# Nanobody design against a Gemmataceae protein

The target is the polymerase/histidinol phosphatase N-terminal domain-containing protein from Gemmataceae.

Target sequence: MKFDLHLHTSRHSPDSIMHPHELVRRAVEVGLDGIVITEHDYQWPDDELEELRALAPELVILSGIEVSGRDGDLLVYGATDATKLRRGMYWVDLCREAHAQGAATIAAHPNRWGQQFEGIYLSKHPELDGIEMLSNNMDDDLRRRAKDLRERYPQFACLGNSDGHEPEVVGIGFTEFQIPIRNNADLVRAIQGRFCEPKTRNRRATRC

Starting nanobody sequence: EVQLVESGGGLVQAGGSLRLSCVASGITVRTSVLAWYRQPPGNERDWVATIHKDNLSYADSVKGRFTVSRDNAKNTLYLQMNSLEPEDTATYYCWDFWNDIWGQGTLVTVSS

Modelled complex:
């Protein structure tokens, strides 16, 4: 199953120009099997997603959150109370809280904006499940450095996403899951079980 | 060219009923993804209901009171609204998902 798991909409992310309806339309057009909406510091409630699911019943539509953490941005999937995942928290505390809720934790675009990912990881030991290997907002240097991290830490789950803020980039990066994904519990199981492979619509396929 | 024209709005007392119509041209209602939205005065548009083939979906606030149906021969979508409450006061819009086309809307006012 092909998922884009890092997406922002104009409804809840101030830096996005992509209306939620445009996102759903585009996801269907590019042949995704699912999407995960990950707004800045906000997780859509499941009942709000029903509007979007009604438009495209064959598309799996889930929500997570991109938390603006002290150490960097953190993608959290499967949180049951995202209000406990506050902006400005350190990754150690975010990961502990997320795991207490049965959620999975992914470092978004590692090393972006001068983040010293490996220094943080080795000194503070955040319980990360994995890393984002590619997105539209990761240049060739960041993607190369993410590949080096995967080689050094083979325990990481590796995701491919778009970090989409506009319709044309939806699904340019995606994750191929080797098991069926129907809900957040399936998604967490697939990430933590390493049943995921980052892909691009370009020539750059990156393996987990 | 896709056009959607709503009608059937008006003033109704609380507890009353009203049926809205959306006449479509340039699309086939039977196979389209169509929805009803409503915009209360001074507020954003809220989702009401969606029809996709035989799949009907409703917002929680209208479940059991509102029913979507269609007449394929007239290429028309209906919204049957029963047990109306003052909170149902809004302009009601028909919308085509794939073409991103809105009708002009029809006003429903529910008096207490």
């Amino acid at each position: 199953m092909k998922f884009d798991l890092h997406l922002h909409t104009s409804r809840h992310s101030p830096d996005s120009i992509m209306h939620p309806h445009e996102l759903v339309r585009r996801a269907v057009e590019v042949g995704l099997d699912g999407i995960v909406i990950t707004e800045h510091d906000y997780q859509w409630p499941d009942d709000e997603l029903e509007e979007l699911r009604a438009l495209a019943p064959e598309l799996v539509i889930l929500s997570g959150i991109e938390v603006s953490g002290r150490d960097g941005d953190l993608l959290v999937y499967g949180a049951t109370d995202a209000t406990k995942l506050r902006r400005g928290m350190y990754w150690v505390d975010l990961c502990r809280e997320a795991h207490a809720q049965g959620a999975a934790t992914i470092a978004a675009h590692p090393n972006r904006w001068g983040q010293q990912f490996e220094g943080i990881y080795l000194s503070k030991h955040p319980e990360l499940d994995g890393i984002e290997m590619l997105s539209n907002n990761m240049d060739d240097d960041l993607r190369r450095r993410a590949k080096d991290l995967r080689e050094r830490y083979p325990q990481f789950a590796c995701l491919g996403n778009s970090d989409g803020h506009e319709p044309e980039v939806v699904g340019i990066g995606f994750t191929e899951f080797q098991i069926p994904i129907r809900n957040n519990a399936d998604l967490v199981r697939a990430i933590q079980g390493r049943f995921c492979e980052p892909k691009t619509r370009n020539r750059r396929a990156t393996r987990c | 060219e896709v056009q959607l024209v709503e009608s059937g709005g008006g003033l109704v007392q609380a507890g009353g009923s009203l049926r809205l119509s959306c006449v479509a041209s340039g699309i086939t209602v039977r196979t389209s993804v169509l929805a009803w939205y409503r915009q209360p005065p001074g507020n954003e548009r809220d989702w009401v209901a969606t029809i996709h083939k035989d799949n009907l979906s409703y917002a929680d606030s209208v479940k059991g009171r509102f029913t979507v149906s269609r007449d394929n021969a007239k290429n028309t979508l209906y919204l049957q609204m029963n047990s109306l409450e003052p909170e149902d006061t809004a302009t009601y819009y028909c919308w085509d998902f794939w073409n991103d086309i809105w009708g002009q809307g029809t006003l429903v006012t529910v008096s207490s």

All structures and effects described here are predictions from a structural model, plausible but unverified by experiment.

(1) The first round gives the binder leucine in place of Phe97 and glutamate in place of Asp100, both in CDR3. Phe97 rests against target Val24, Arg25 and Leu55 and hydrogen-bonds through its backbone to Arg25, which also forms a salt bridge with binder Asp100. According to the model, the pair greatly decreases binding. No reliable placement emerges, and neither change can be blamed individually.

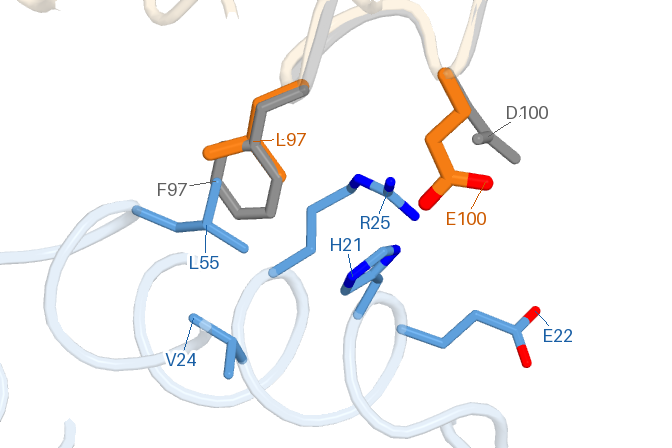
Leucine in place of Phe97 and glutamate in place of Asp100, overlaid on the earlier pose, with old side chains gray, new ones orange and target residues, including Val24, Arg25 and Leu55, blue. The close-ups each come from a single predicted structure, whose polar contacts are dashed; the description keeps to bonds found in a majority of the models.

(2) Glycine goes in place of Lys53, a CDR2 residue without consistent target contact. The change is a predicted improvement and gives the current lead. Gly53 also lacks steady contact, but neighboring binder His52 gains a hydrogen bond to the backbone of target Leu55. Glycine's flexibility may let the loop settle closer.

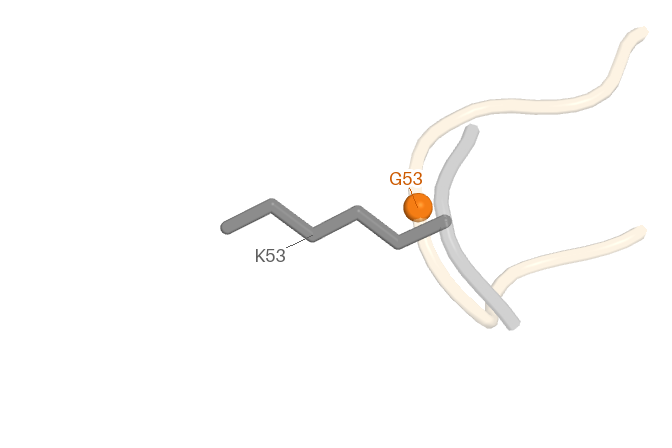
Glycine in place of Lys53, with no target residue near enough to draw.

(3) Leucine goes in place of Trp98, which in the current lead's CDR3 covers target Arg25, Val28 and Glu29. This is computed to be strongly unfavorable for binding. Leu98 only grazes target Arg25, suggesting that this helical surface needs tryptophan's broad ring.

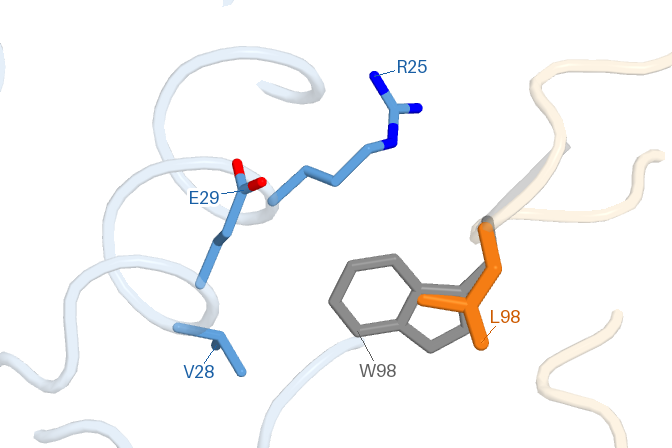
Leucine in place of Trp98, beside target Arg25, Val28 and Glu29.

(4) Methionine in place of Phe97 and glutamine in place of Trp98 alter both rings that meet the target helix around Arg25. Modelled binding falls sharply. The binder has no dependable position, plausibly because flexible chains replace two broad packing surfaces.

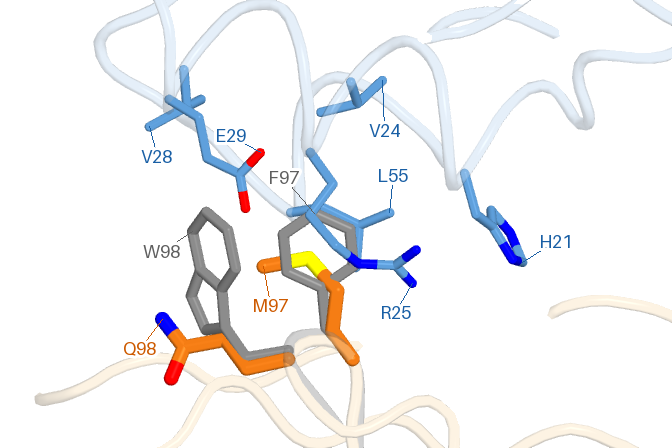
Methionine in place of Phe97 and glutamine in place of Trp98, overlaid on the earlier pose near target Val24, Arg25 and Val28.

(5) CDR2 receives serine in place of Thr50, which lies against target Ala54, and aspartate in place of Asn55, which brushes target Pro57. Together they are a predicted setback. Ser50 only skims target Ala54 and Leu55, Asp55 still brushes Pro57, and binder Trp98 loses target Glu29. Threonine's missing methyl group may matter, although the added charge could also contribute.

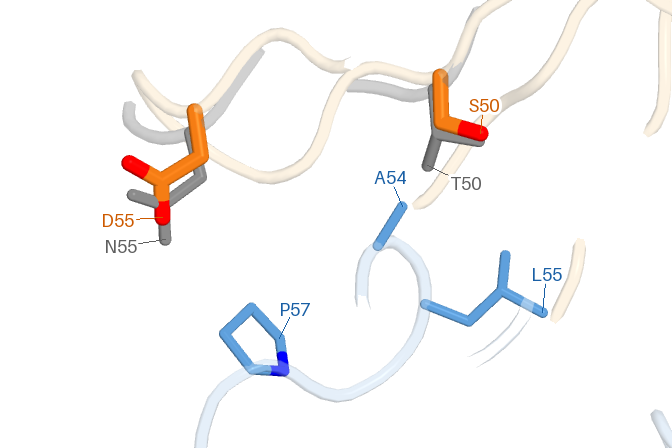
Serine in place of Thr50 and aspartate in place of Asn55, near target Ala54, Leu55 and Pro57.

(6) Asparagine goes in place of Val33, a CDR1 residue nestled against target Leu55. The change is predicted to be unfavorable. Asn33 hydrogen-bonds to that leucine's backbone, but binder His52 loses its own bond there and its contact with target Pro57, while binder Trp98 loses target Glu29. The new bond apparently cannot repay these losses and valine's nonpolar packing.

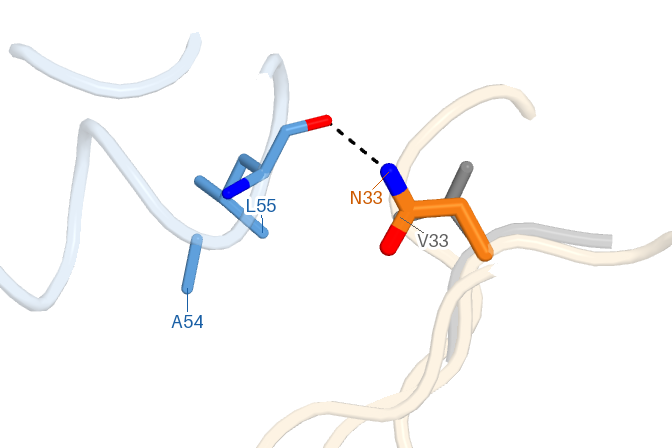
Asparagine in place of Val33, beside target Ala54 and Leu55.

(7) This round combines threonine in place of Leu56, a CDR2 residue with no stable target contact, and phenylalanine in place of Trp98, which spans target Arg25, Val28 and Glu29. According to the model, binding decreases greatly. Thr56 remains unengaged and Phe98 scarcely reaches target Arg25, so the smaller ring is the likelier cause.

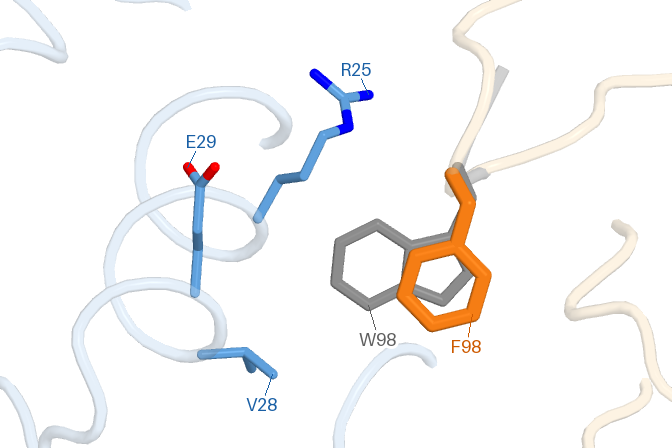
Phenylalanine in place of Trp98, beside target Arg25, Val28 and Glu29.

(8) Aspartate in place of Phe97 and glutamate in place of Trp98 put acids where rings meet target Arg25 and its neighbors. The pair is a large predicted setback. The binder docks differently, with Asp97 touching and hydrogen-bonding to target Gln178 and Glu98 forming a salt bridge with target Lys147. Opposite charge seems no substitute for aromatic packing at the original site.

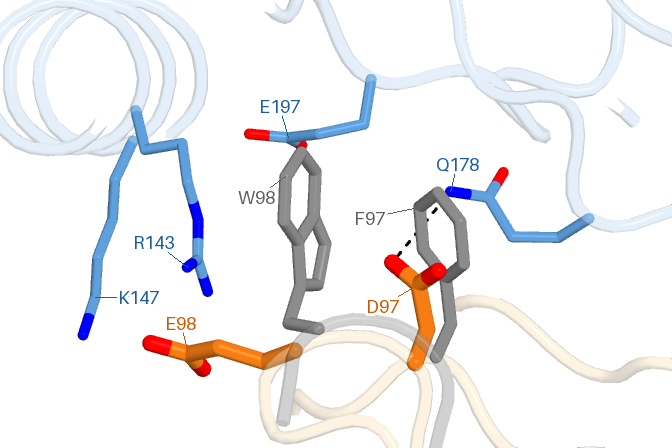
Aspartate in place of Phe97 and glutamate in place of Trp98, with the old binder overlaid on the new pose near target Lys147 and Gln178.

(9) Methionine alone goes in place of Phe97, the partner of target Val24, Arg25 and Leu55. This is unfavorable for modelled binding. Met97 keeps the backbone hydrogen bond and the other packing but misses target Val24, probably filling the site less completely. Binder Asp100 gains packing and a salt bridge with target Arg25, which the current lead lacks, without offsetting the loss.

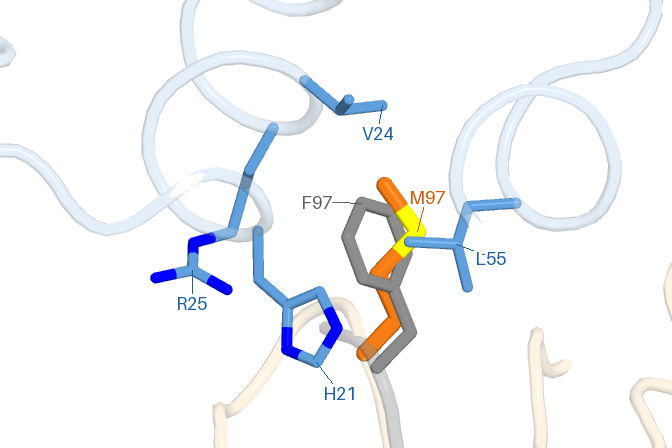
Methionine in place of Phe97, among target His21, Val24, Arg25 and Leu55.

(10) Arginine goes in place of His52, which bonds to the backbone of target Leu55 and leans on Pro57. In the model, the change decreases binding. Arg52 retains the proline contact but not the bond, perhaps being too long to aim at that backbone. Binder Asp100 again pairs with target Arg25, while binder Trp98 loses target Glu29.

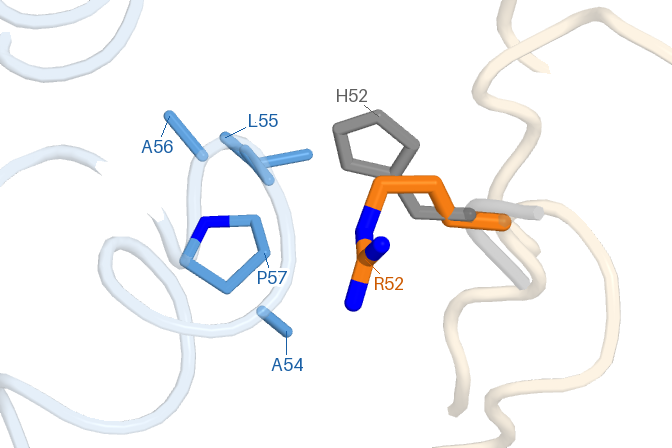
Arginine in place of His52, beside target Leu55 and Pro57.

(11) Methionine in place of His52, the partner of target Leu55 and Pro57, accompanies glutamate in place of Trp98, the partner of target Arg25, Val28 and Glu29. The combination is a major computed setback. Its placement is uncertain, possibly because a hydrogen bond and a large ring disappear together.

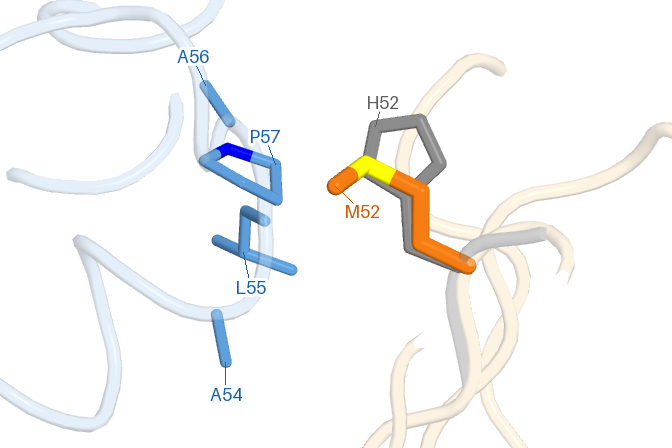
Methionine in place of His52, overlaid on the earlier pose near target Leu55 and Pro57.

(12) Leucine goes in place of Ser57, which grazes target Ala54 from CDR2, and phenylalanine in place of Trp98, which lies over target Arg25, Val28 and Glu29. The pair is predicted to be highly unfavorable. No reliable complex results. Rounds 3 and 7 point toward the missing tryptophan, although Leu57 may contribute.

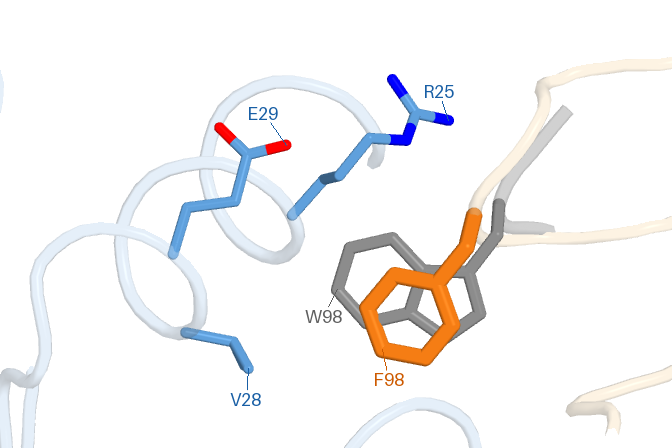
Phenylalanine in place of Trp98, near target Arg25, Val28 and Glu29.

(13) Glutamine goes in place of His52, which engages target Leu55 and Pro57, and tyrosine in place of Ser57, which skims target Ala54. According to the model, binding is essentially unaffected, and the current lead stays. Gln52 preserves both histidine contacts, suggesting that an amide can serve here. Tyr57 settles against target Ala54 and binder Asp100 pairs with target Arg25, but binder Trp98 loses target Glu29.

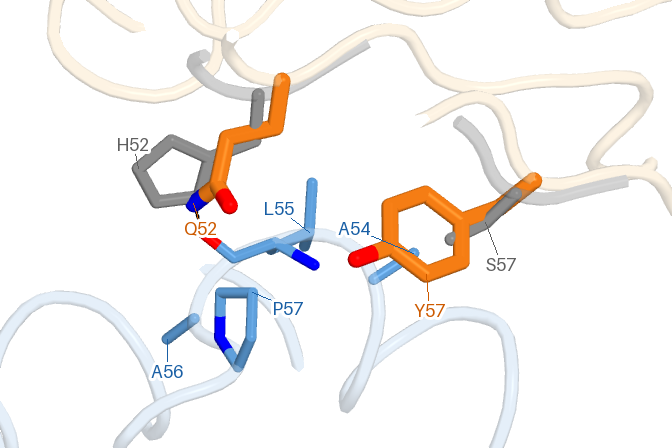
Glutamine in place of His52 and tyrosine in place of Ser57, near target Ala54, Leu55 and Pro57.

(14) Alanine goes in place of Phe97, whose ring meets target Val24, Arg25 and Leu55. This is a severe setback for predicted binding. The model cannot place the binder with confidence, presumably because a methyl group leaves the ring's space empty.

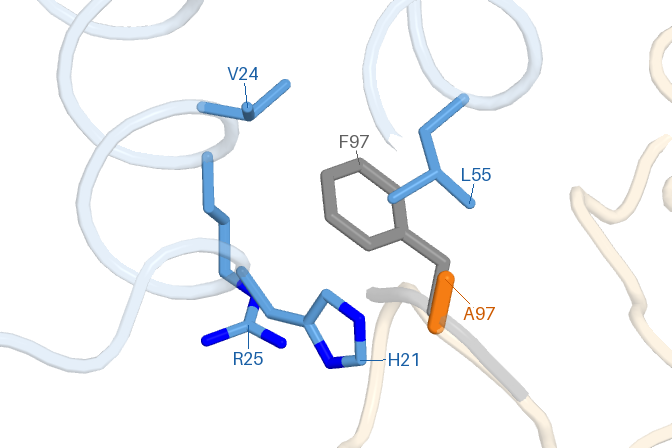
Alanine in place of Phe97, overlaid on the earlier pose among target Val24, Arg25 and Leu55.

(15) Asparagine goes in place of His52, which contacts target Pro57 and the Leu55 backbone. The change is favorable for computed binding and joins Gly53 in the current lead. Asn52 hydrogen-bonds to the backbones of target Ala54 and Leu55, although it gives up the proline contact and binder Trp98 loses target Glu29. A short amide probably suits the exposed carbonyls at this helix end.

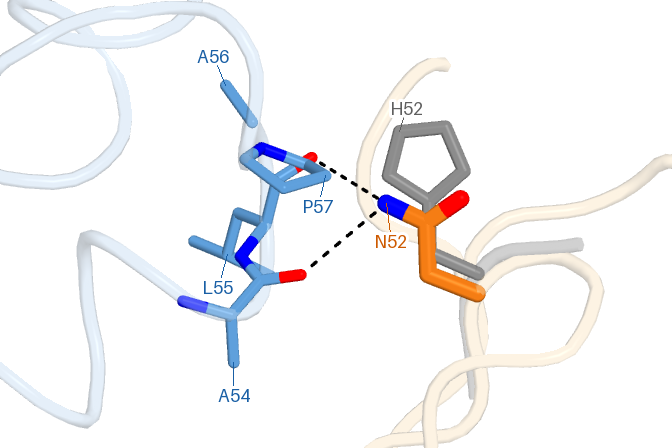
Asparagine in place of His52, beside target Ala54, Leu55 and Pro57.

(16) Methionine goes in place of Thr50, which sits against target Ala54. According to the model, binding drops steeply. Met50 reaches target Ala54 and Leu55, but the binder's framework Trp47 loses target Glu50. The longer side chain may crowd a closely fitted spot.

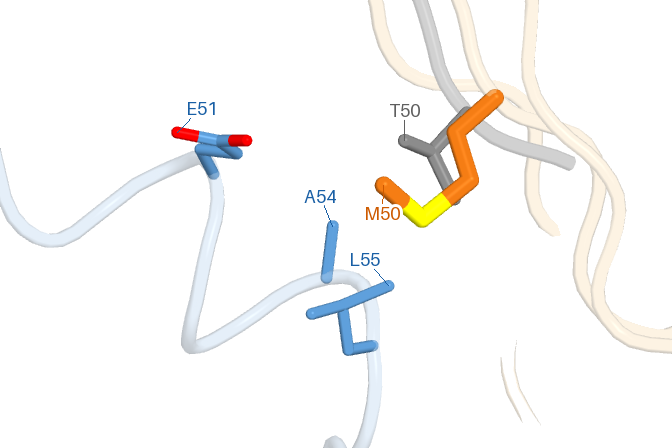
Methionine in place of Thr50, near target Glu51, Ala54 and Leu55.

(17) Tyrosine in place of Phe97 adds a hydroxyl to the ring facing target Val24, Arg25 and Leu55. This is a large predicted setback. Tyr97 retains only target Leu55, binder Val33 loses that leucine, and binder Trp98 leaves target Arg25 and Val28. The site seemingly cannot accommodate the polar tip without displacing neighboring residues.

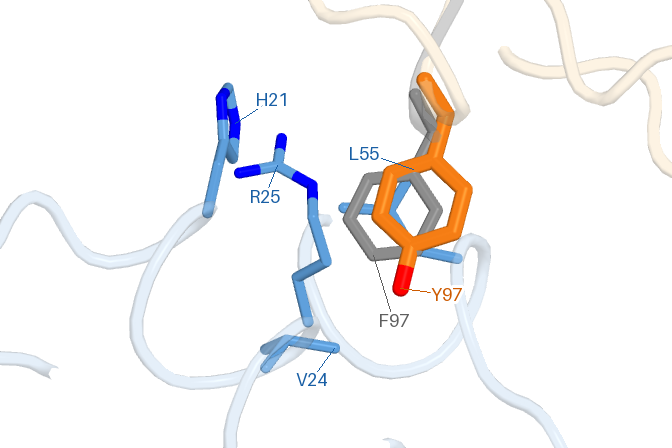
Tyrosine in place of Phe97, among target His21, Val24, Arg25 and Leu55.

(18) Serine goes in place of Arg30, a CDR1 residue without lasting target contact, and glycine in place of Ser57, which brushes target Ala54. The pair is favorable for predicted binding and is kept. Neither position changes its contacts, but binder Trp47 and Asn55 gain packing against target Ala54 and Pro57, respectively, while binder Asn52 loses its bond to Ala54. CDR2 may shift subtly, but the contacts do not reveal which change is responsible.

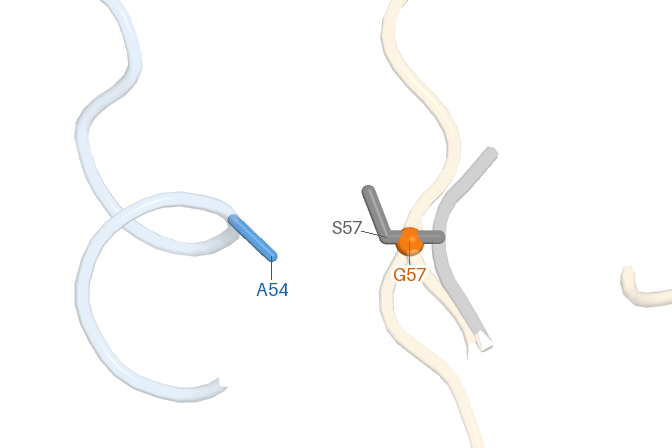
Glycine in place of Ser57, beside target Ala54.

The best design comes from round 18 and carries Ser30, Asn52, Gly53 and Gly57. It is predicted to bind far better than the starting nanobody, with a confidently modelled interface.

Final sequence: EVQLVESGGGLVQAGGSLRLSCVASGITVSTSVLAWYRQPPGNERDWVATINGDNLGYADSVKGRFTVSRDNAKNTLYLQMNSLEPEDTATYYCWDFWNDIWGQGTLVTVSS

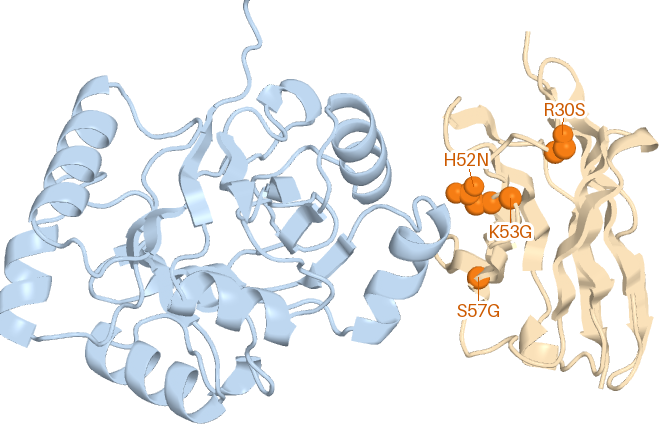
The final complex, with the target pale blue, the binder pale orange and side chains that differ from the start as orange spheres.

The predictions favor aromatic packing across two target helices. Binder Phe97 covers target Val24, Arg25 and Leu55, and binder Trp98 covers target Arg25 and Val28. Every variant replacing either fares worse, even with another aromatic residue. Binder Tyr37 hydrogen-bonds to target His21 and Glu51, binder Trp47 meets target Glu50, Glu51 and Ala54, and binder Trp95 meets target His21 and Leu55, though these positions are never varied. Binder Asp100 offers target Arg25 a salt bridge, which alone does not ensure a predicted gain.

Around target Ala54 to Pro57, the model prefers compact binder residues: nonpolar valine at 33, threonine at 50 and a short hydrogen-bond donor, asparagine, at 52. Glycine at 53, and possibly at 57, appears to help indirectly. The predictions argue against shrinking or charging binder positions 97 and 98, adding a hydroxyl at 97, or placing asparagine at 33, methionine at 50 or arginine at 52.